# Designing a minibinder against a DUF1801 domain-containing protein

The target is a DUF1801 domain-containing protein from a Paracoccaceae bacterium.

Target sequence: MLLDPHRLEEQLREATAIDTGVRDAYLTFAHARFPGETTVRPAGHGYIERELRFEAKGDWLYSAVLNQKWVLWYFRKPALNAGLIDPGETKERFPVSEETSRGEIKLRVRGSAEALAVLKWVGAE

Starting binder sequence: HESRADYEARLETKRLAHEALDEISEAGGDVRDHFGFLKELAKVPPREALRRLREKIAAWRARQ

Every structure and binding outcome here is a prediction, and none has been measured.

## S25T+R32Y

Q: With the starting binder as the baseline, what does S25T+R32Y, in helices 1 and 2, do?

A: It is predicted to strengthen binding and becomes the baseline. Binder R32 has a salt bridge to target E104 but sits near the like charges of target R76 and R102. Y32 instead hydrogen-bonds to target E51 and S63 and rests against W60, V65 and Y74, suggesting that a neutral aromatic suits this site. Binder T25 gives up serine's hydrogen bonds to target N67 and W70 but adds contact with L72. Either mutation could contribute.

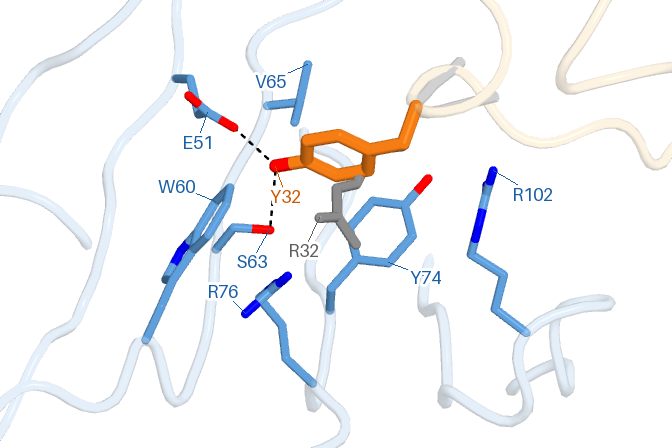
R32Y is shown with the old side chain in gray, the new one in orange and target residues, including E51, W60, S63 and Y74, in blue. Only one of the repeated predictions is pictured each time, with dashes for its possible hydrogen bonds; the text counts only contacts that most of the models share.

## H18N+K39D

Q: How does H18N+K39D, which shrinks a helix 1 residue and reverses a helix 2 charge, fare?

A: The pair is expected to enhance affinity, and both mutations carry forward. Binder N18 keeps histidine's hydrogen bond to target R50, leaves E49 and touches I48. At binder position 39, lysine's contact with target I48 gives way to an aspartate hydrogen bond with H45, plausibly a better polar match. Binder D22 also gains a salt bridge to target R50.

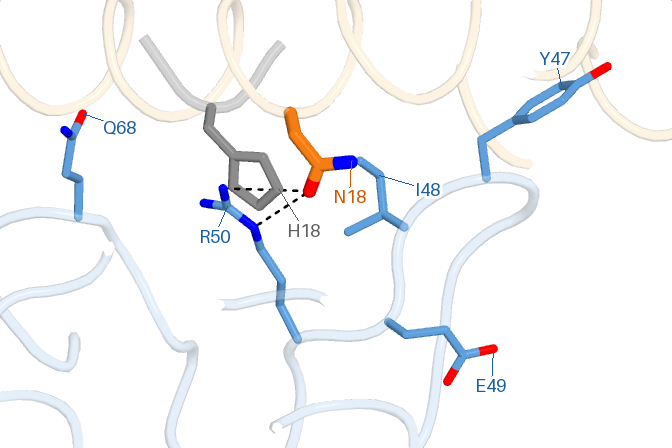
H18N is shown with target Y47, I48, E49, R50 and Q68.

## D30E+G36D+L38M

Q: What follows from D30E+G36D+L38M, in helix 2 and the loop before it?

A: Binding is predicted to strengthen, making this mutant the baseline. The longer binder E30 retains a hydrogen bond to target Y74 and reaches K106 for a salt bridge. Binder M38 settles against target H45 and I48, which leucine only grazes, while binder D36 finds no consistent partner. Added reach may help, though no mutation is tested alone.

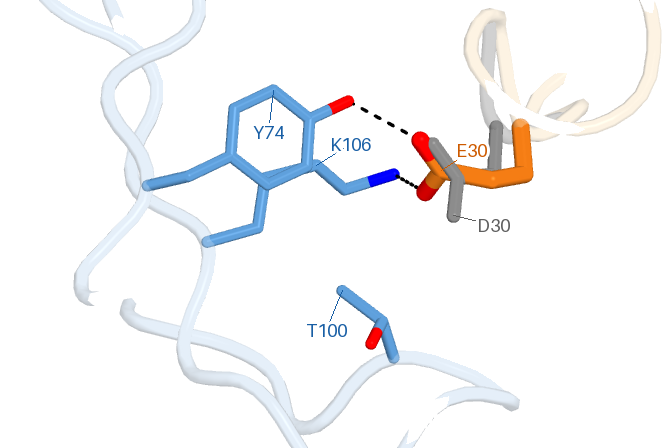
D30E appears beside target Y74, T100 and K106.

## G29E+Y32L

Q: What happens when G29E+Y32L adds a charge to the loop and a leucine to helix 2?

A: Affinity is expected to fall sharply, so the baseline stays. The mutant cannot be placed reliably on the target. Leucine lacks the hydroxyl that binder Y32 offers target E51 and S63, and replacing binder G29, which only brushes target K106, may strain the loop.

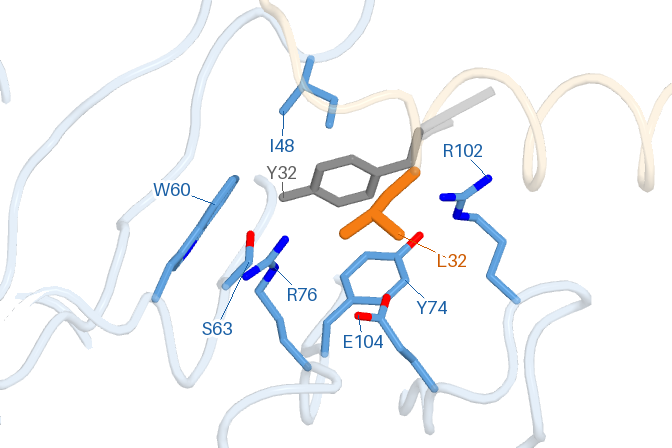
Y32L is drawn with target residues including W60, S63, Y74 and R102.

## L21Q+Y32L

Q: And L21Q+Y32L, which pairs that leucine with an amide in helix 1?

A: This is predicted to weaken binding greatly and is set aside. The binder shifts, and L32 holds none of tyrosine's contacts with target E51, W60, S63, V65 or Y74. Binder Q21 hydrogen-bonds to target N67, which L21 hardly reaches, but salt bridges to target E14 and R50 disappear. Both Y32L mutants suggest that hydrophobicity alone is insufficient at position 32, although neither isolates it.

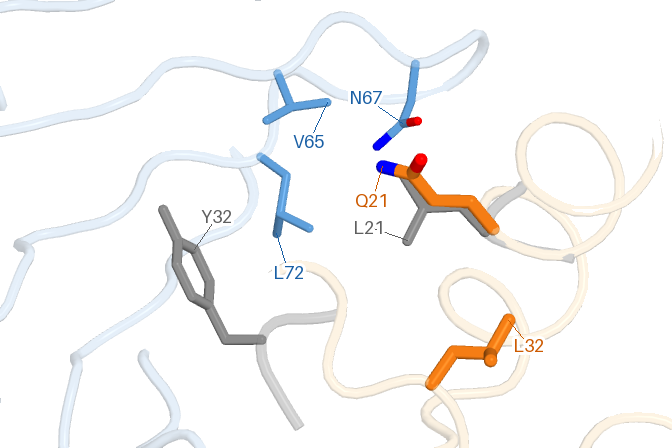
L21Q+Y32L is shown near target V65, N67 and L72, with the old binder laid onto the new pose.

## D39N+L41S

Q: How does helix 2 respond to D39N+L41S?

A: A large reduction in affinity is expected, and the baseline is unchanged. No dependable bound arrangement emerges. In the baseline, binder D39 hydrogen-bonds to target H45 and the G46 backbone, and binder L41 leans on target Y47. Asparagine may accept those bonds less well, while serine offers little nonpolar surface to an aromatic ring.

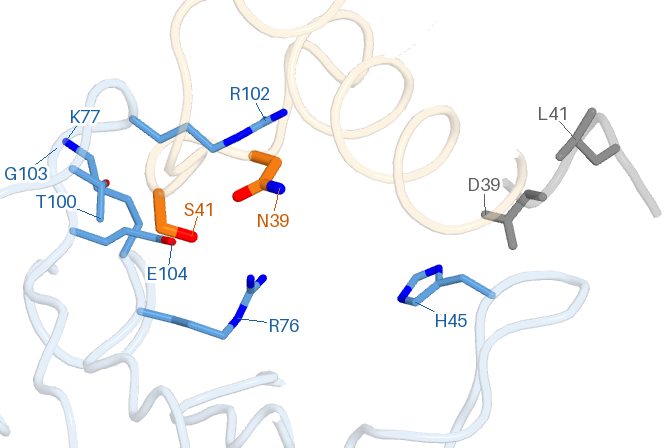
D39N+L41S is laid onto the earlier design's pose, with target residues including H45, R76 and R102.

## E30R+D39E

Q: What does E30R+D39E do by reversing a loop charge and lengthening a helix 2 acid?

A: It is predicted to weaken binding severely and is not kept. Its position on the target is uncertain. Arginine could be repelled by target K106, the salt-bridge partner of binder E30. Glutamate preserves the charge of binder D39 but may overshoot its hydrogen bonds to target H45 and G46.

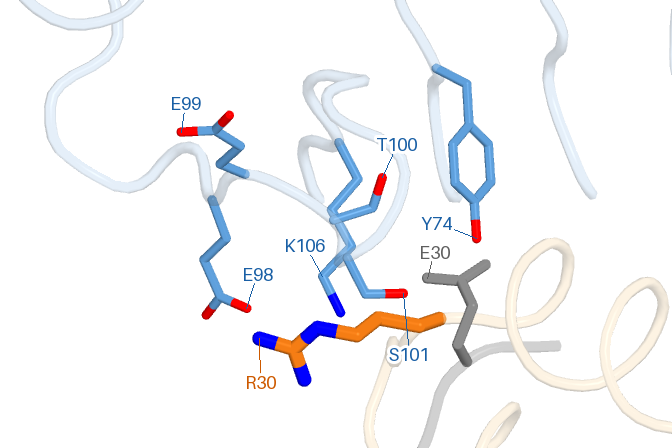
E30R appears with target residues including Y74, T100, S101 and K106.

## L21F+D22Y+V31K

Q: What comes of L21F+D22Y+V31K, with aromatics in helix 1 and a lysine in helix 2?

A: The trio is expected to reduce affinity greatly, leaving the baseline in place. The binder moves, and its Y22 lies against target W70, replacing aspartate's salt bridge to R50 and hydrogen bond to the Q68 backbone. Binder F21 finds no stable contact, and K31 loses valine's packing with target L72. The larger side chains may not fit the earlier arrangement.

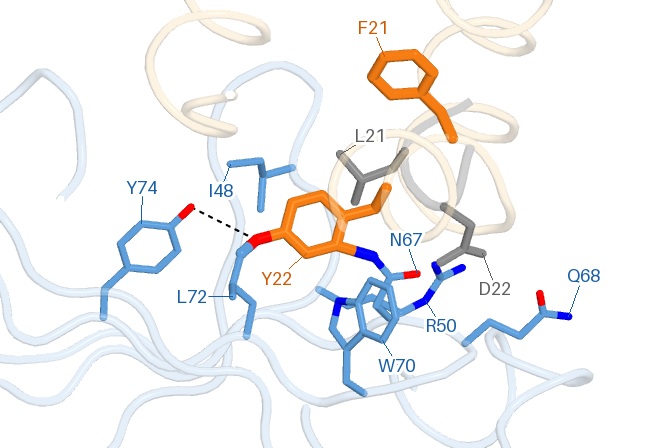
L21F+D22Y is shown with target residues including R50, Q68, W70 and L72.

## E26Q+F35N

Q: How do the amides of E26Q+F35N, in helices 1 and 2, affect binding?

A: Much weaker binding is predicted, so neither carries forward. With no trustworthy model of this complex, the clues come from the baseline, where binder E26 pairs with target K69 and binder F35 presses against target H45 and V65. The mutant removes both the charge and the ring that probably sustain those contacts.

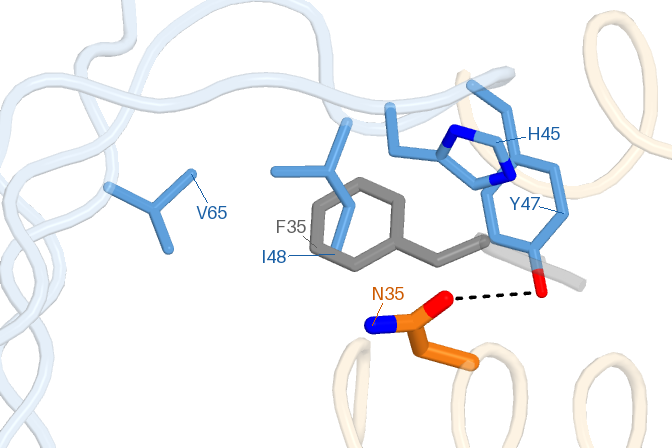
F35N is drawn beside target H45, Y47, I48 and V65.

## H34L

Q: What does H34L, in helix 2, do on its own?

A: It is expected to enhance affinity and joins the baseline. Binder H34 has no lasting target contact, whereas L34 nestles against target I48, a hydrophobic pairing that probably explains some of the gain. Elsewhere, binder L21 gains contact with target R50, and binder E30 leaves target Y74 and K106 for S101 and R102. The K106 salt bridge therefore seems dispensable.

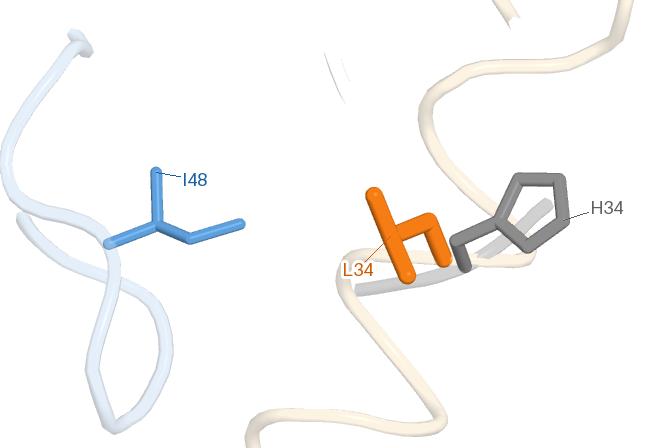
H34L is shown next to target I48.

## F35S+L41T

Q: What if F35S+L41T puts small hydroxyl side chains on helix 2?

A: Binding is predicted to weaken drastically, and the baseline stands. The mutant has no reliable placement. Binder L41 now only skims target Y47, while binder F35 contacts target H45, I48 and V65. Losing the ring is thus the likelier cause, though threonine could also disturb the helix.

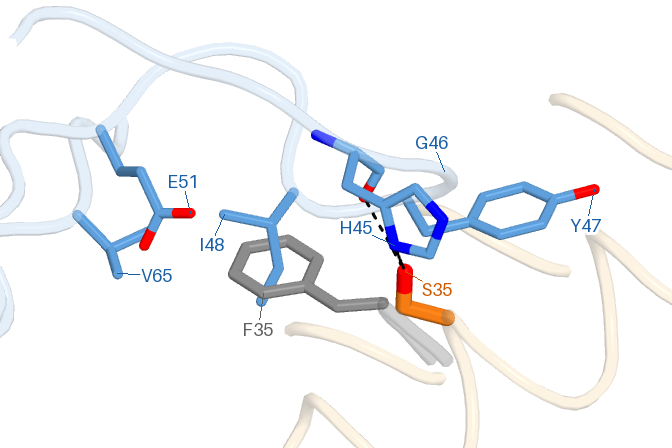
F35S appears with target residues including H45, I48 and V65.

## R10M+G29E

Q: How does R10M+G29E, in helix 1 and the following loop, compare?

A: It is expected to reduce affinity steeply and is dropped. How it would sit on the target is unclear. Binder R10 lies against target Y47 in the baseline, and methionine may not reproduce that fit. The marginal contact of binder G29 explains little, but both G29E mutants are consistent with a loop that needs glycine's flexibility.

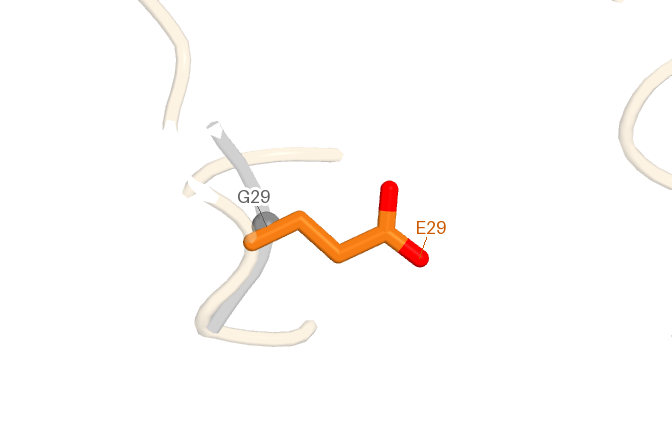
G29E is laid onto the earlier design's pose, with no target residue close enough to draw.

## E26D+E30D+F35Q

Q: What results when E26D+E30D+F35Q shortens acids in helix 1 and the loop and puts an amide in helix 2?

A: The mutant is predicted to weaken binding greatly and is not adopted. Binder D26 loses glutamate's salt bridge to target K69, probably through shorter reach. Binder D30 trades target S101 and R102 for Y74 and T100. Binder Q35 still touches target H45 and I48 and hydrogen-bonds to the Y47 backbone, but loses V65. The new polar contacts apparently do not compensate.

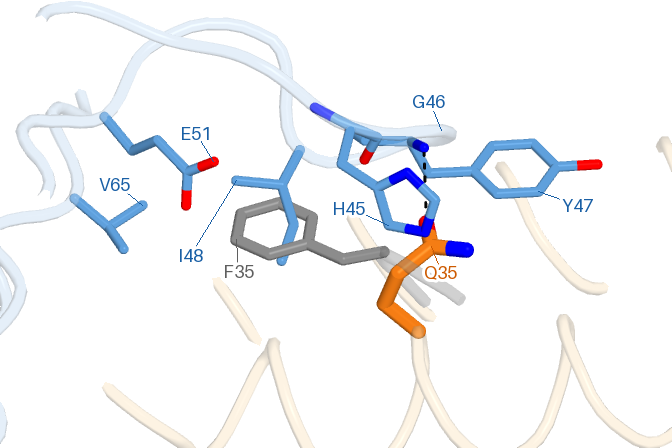
F35Q is shown with target residues including H45, G46, Y47, I48 and V65.

## T13W+Y32Q

Q: What is the effect of T13W+Y32Q, which adds an aromatic to helix 1 and removes one from helix 2?

A: Far lower affinity is expected, so the baseline remains. Binder W13 contacts target Y47, as threonine does. Binder Q32 touches target R102 and hydrogen-bonds to E104, but gives up tyrosine's bonds to E51 and S63 and its packing with W60 and Y74. This again points to tyrosine's combination of ring and hydroxyl, although tryptophan's bulk may also matter.

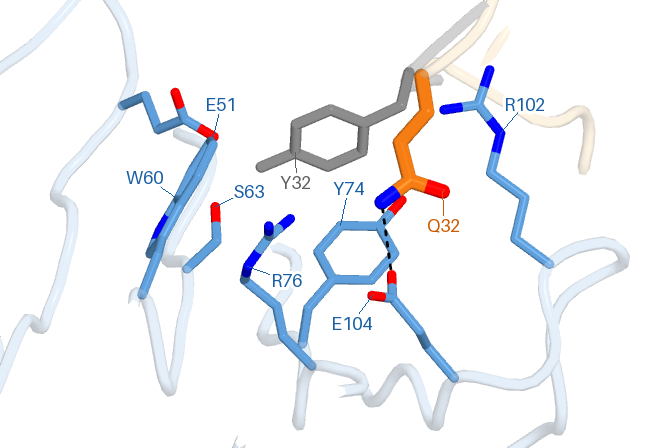
Y32Q is drawn with target residues including E51, W60, S63, R102 and E104.

## P46M

Q: How does P46M, in helix 3, turn out?

A: It is predicted to weaken binding sharply and is discarded. Binder P46 scarcely meets target Y47, and M46 has no steady partner, so direct contacts do not explain an effect this large. Binder R10 and A49 both lose contact with target Y47, suggesting that proline helps shape the surface around that ring.

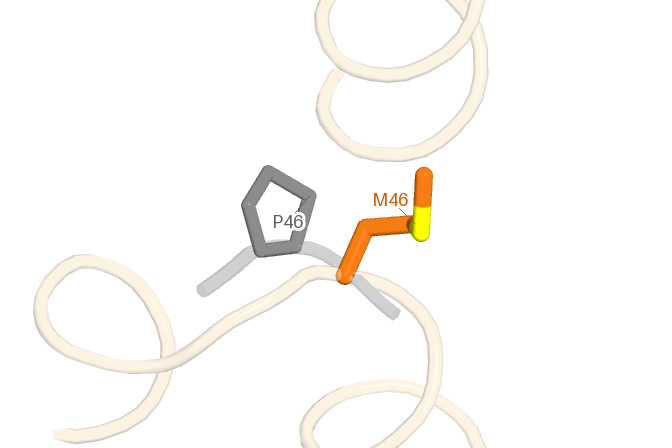
P46M is shown with the old binder laid onto the new pose and no target residue near enough to draw.

## D22N+D33N

Q: What happens when D22N+D33N neutralizes acids in helices 1 and 2?

A: The pair is expected to reduce affinity, and the baseline is retained. Binder N22 preserves the hydrogen bond to the target Q68 backbone, but binder N33 loses aspartate's salt bridge to target R102. Binder E30 and Y32 also lose contacts with that arginine, so the charge at position 33 is the likelier factor.

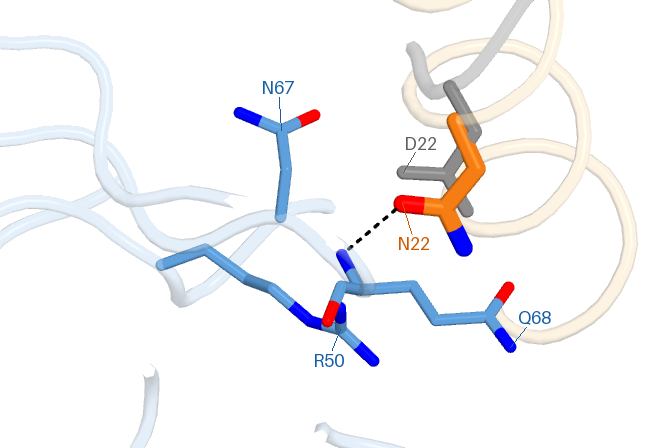
D22N appears beside target R50, N67 and Q68.

## The resulting design

The best design carries H18N+S25T+D30E+R32Y+H34L+G36D+L38M+K39D. It is predicted to bind far more strongly than the starting binder, with a confidently modelled interface.

Final binder sequence: HESRADYEARLETKRLANEALDEITEAGGEVYDLFDFMDELAKVPPREALRRLREKIAAWRARQ

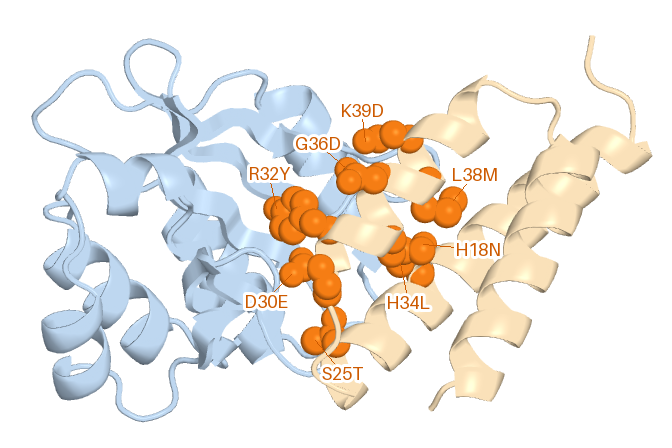
The whole final complex shows the target in pale blue, the binder in pale orange and side chains that differ from the start as orange spheres.

## What this target wants from a binder

The predictions favor tyrosine at binder position 32, with its ring against target W60 and Y74 and its hydroxyl at E51 and S63. They also favor hydrophobic side chains, binder L21, L34 and F35, around target I48 and V65. Binder R10, T13, K14, M38 and A49 surround target Y47.

Among polar contacts, the models favor acids at binder E26, facing target K69, and binder D33 and D36, facing target R102, plus a positive charge at binder K14 for target E14. Binder D22, T25 and D39 supply hydrogen bonds to target Q68, N67 and H45, respectively.

The predictions argue against removing the rings of binder Y32 or F35, shortening or neutralizing E26, neutralizing D33, altering D39, or placing positive charges at 30 and 31. They also favor keeping binder G29 and P46, despite their minimal contact. Only H34L and P46M are tested alone, so the other preferences are less certain.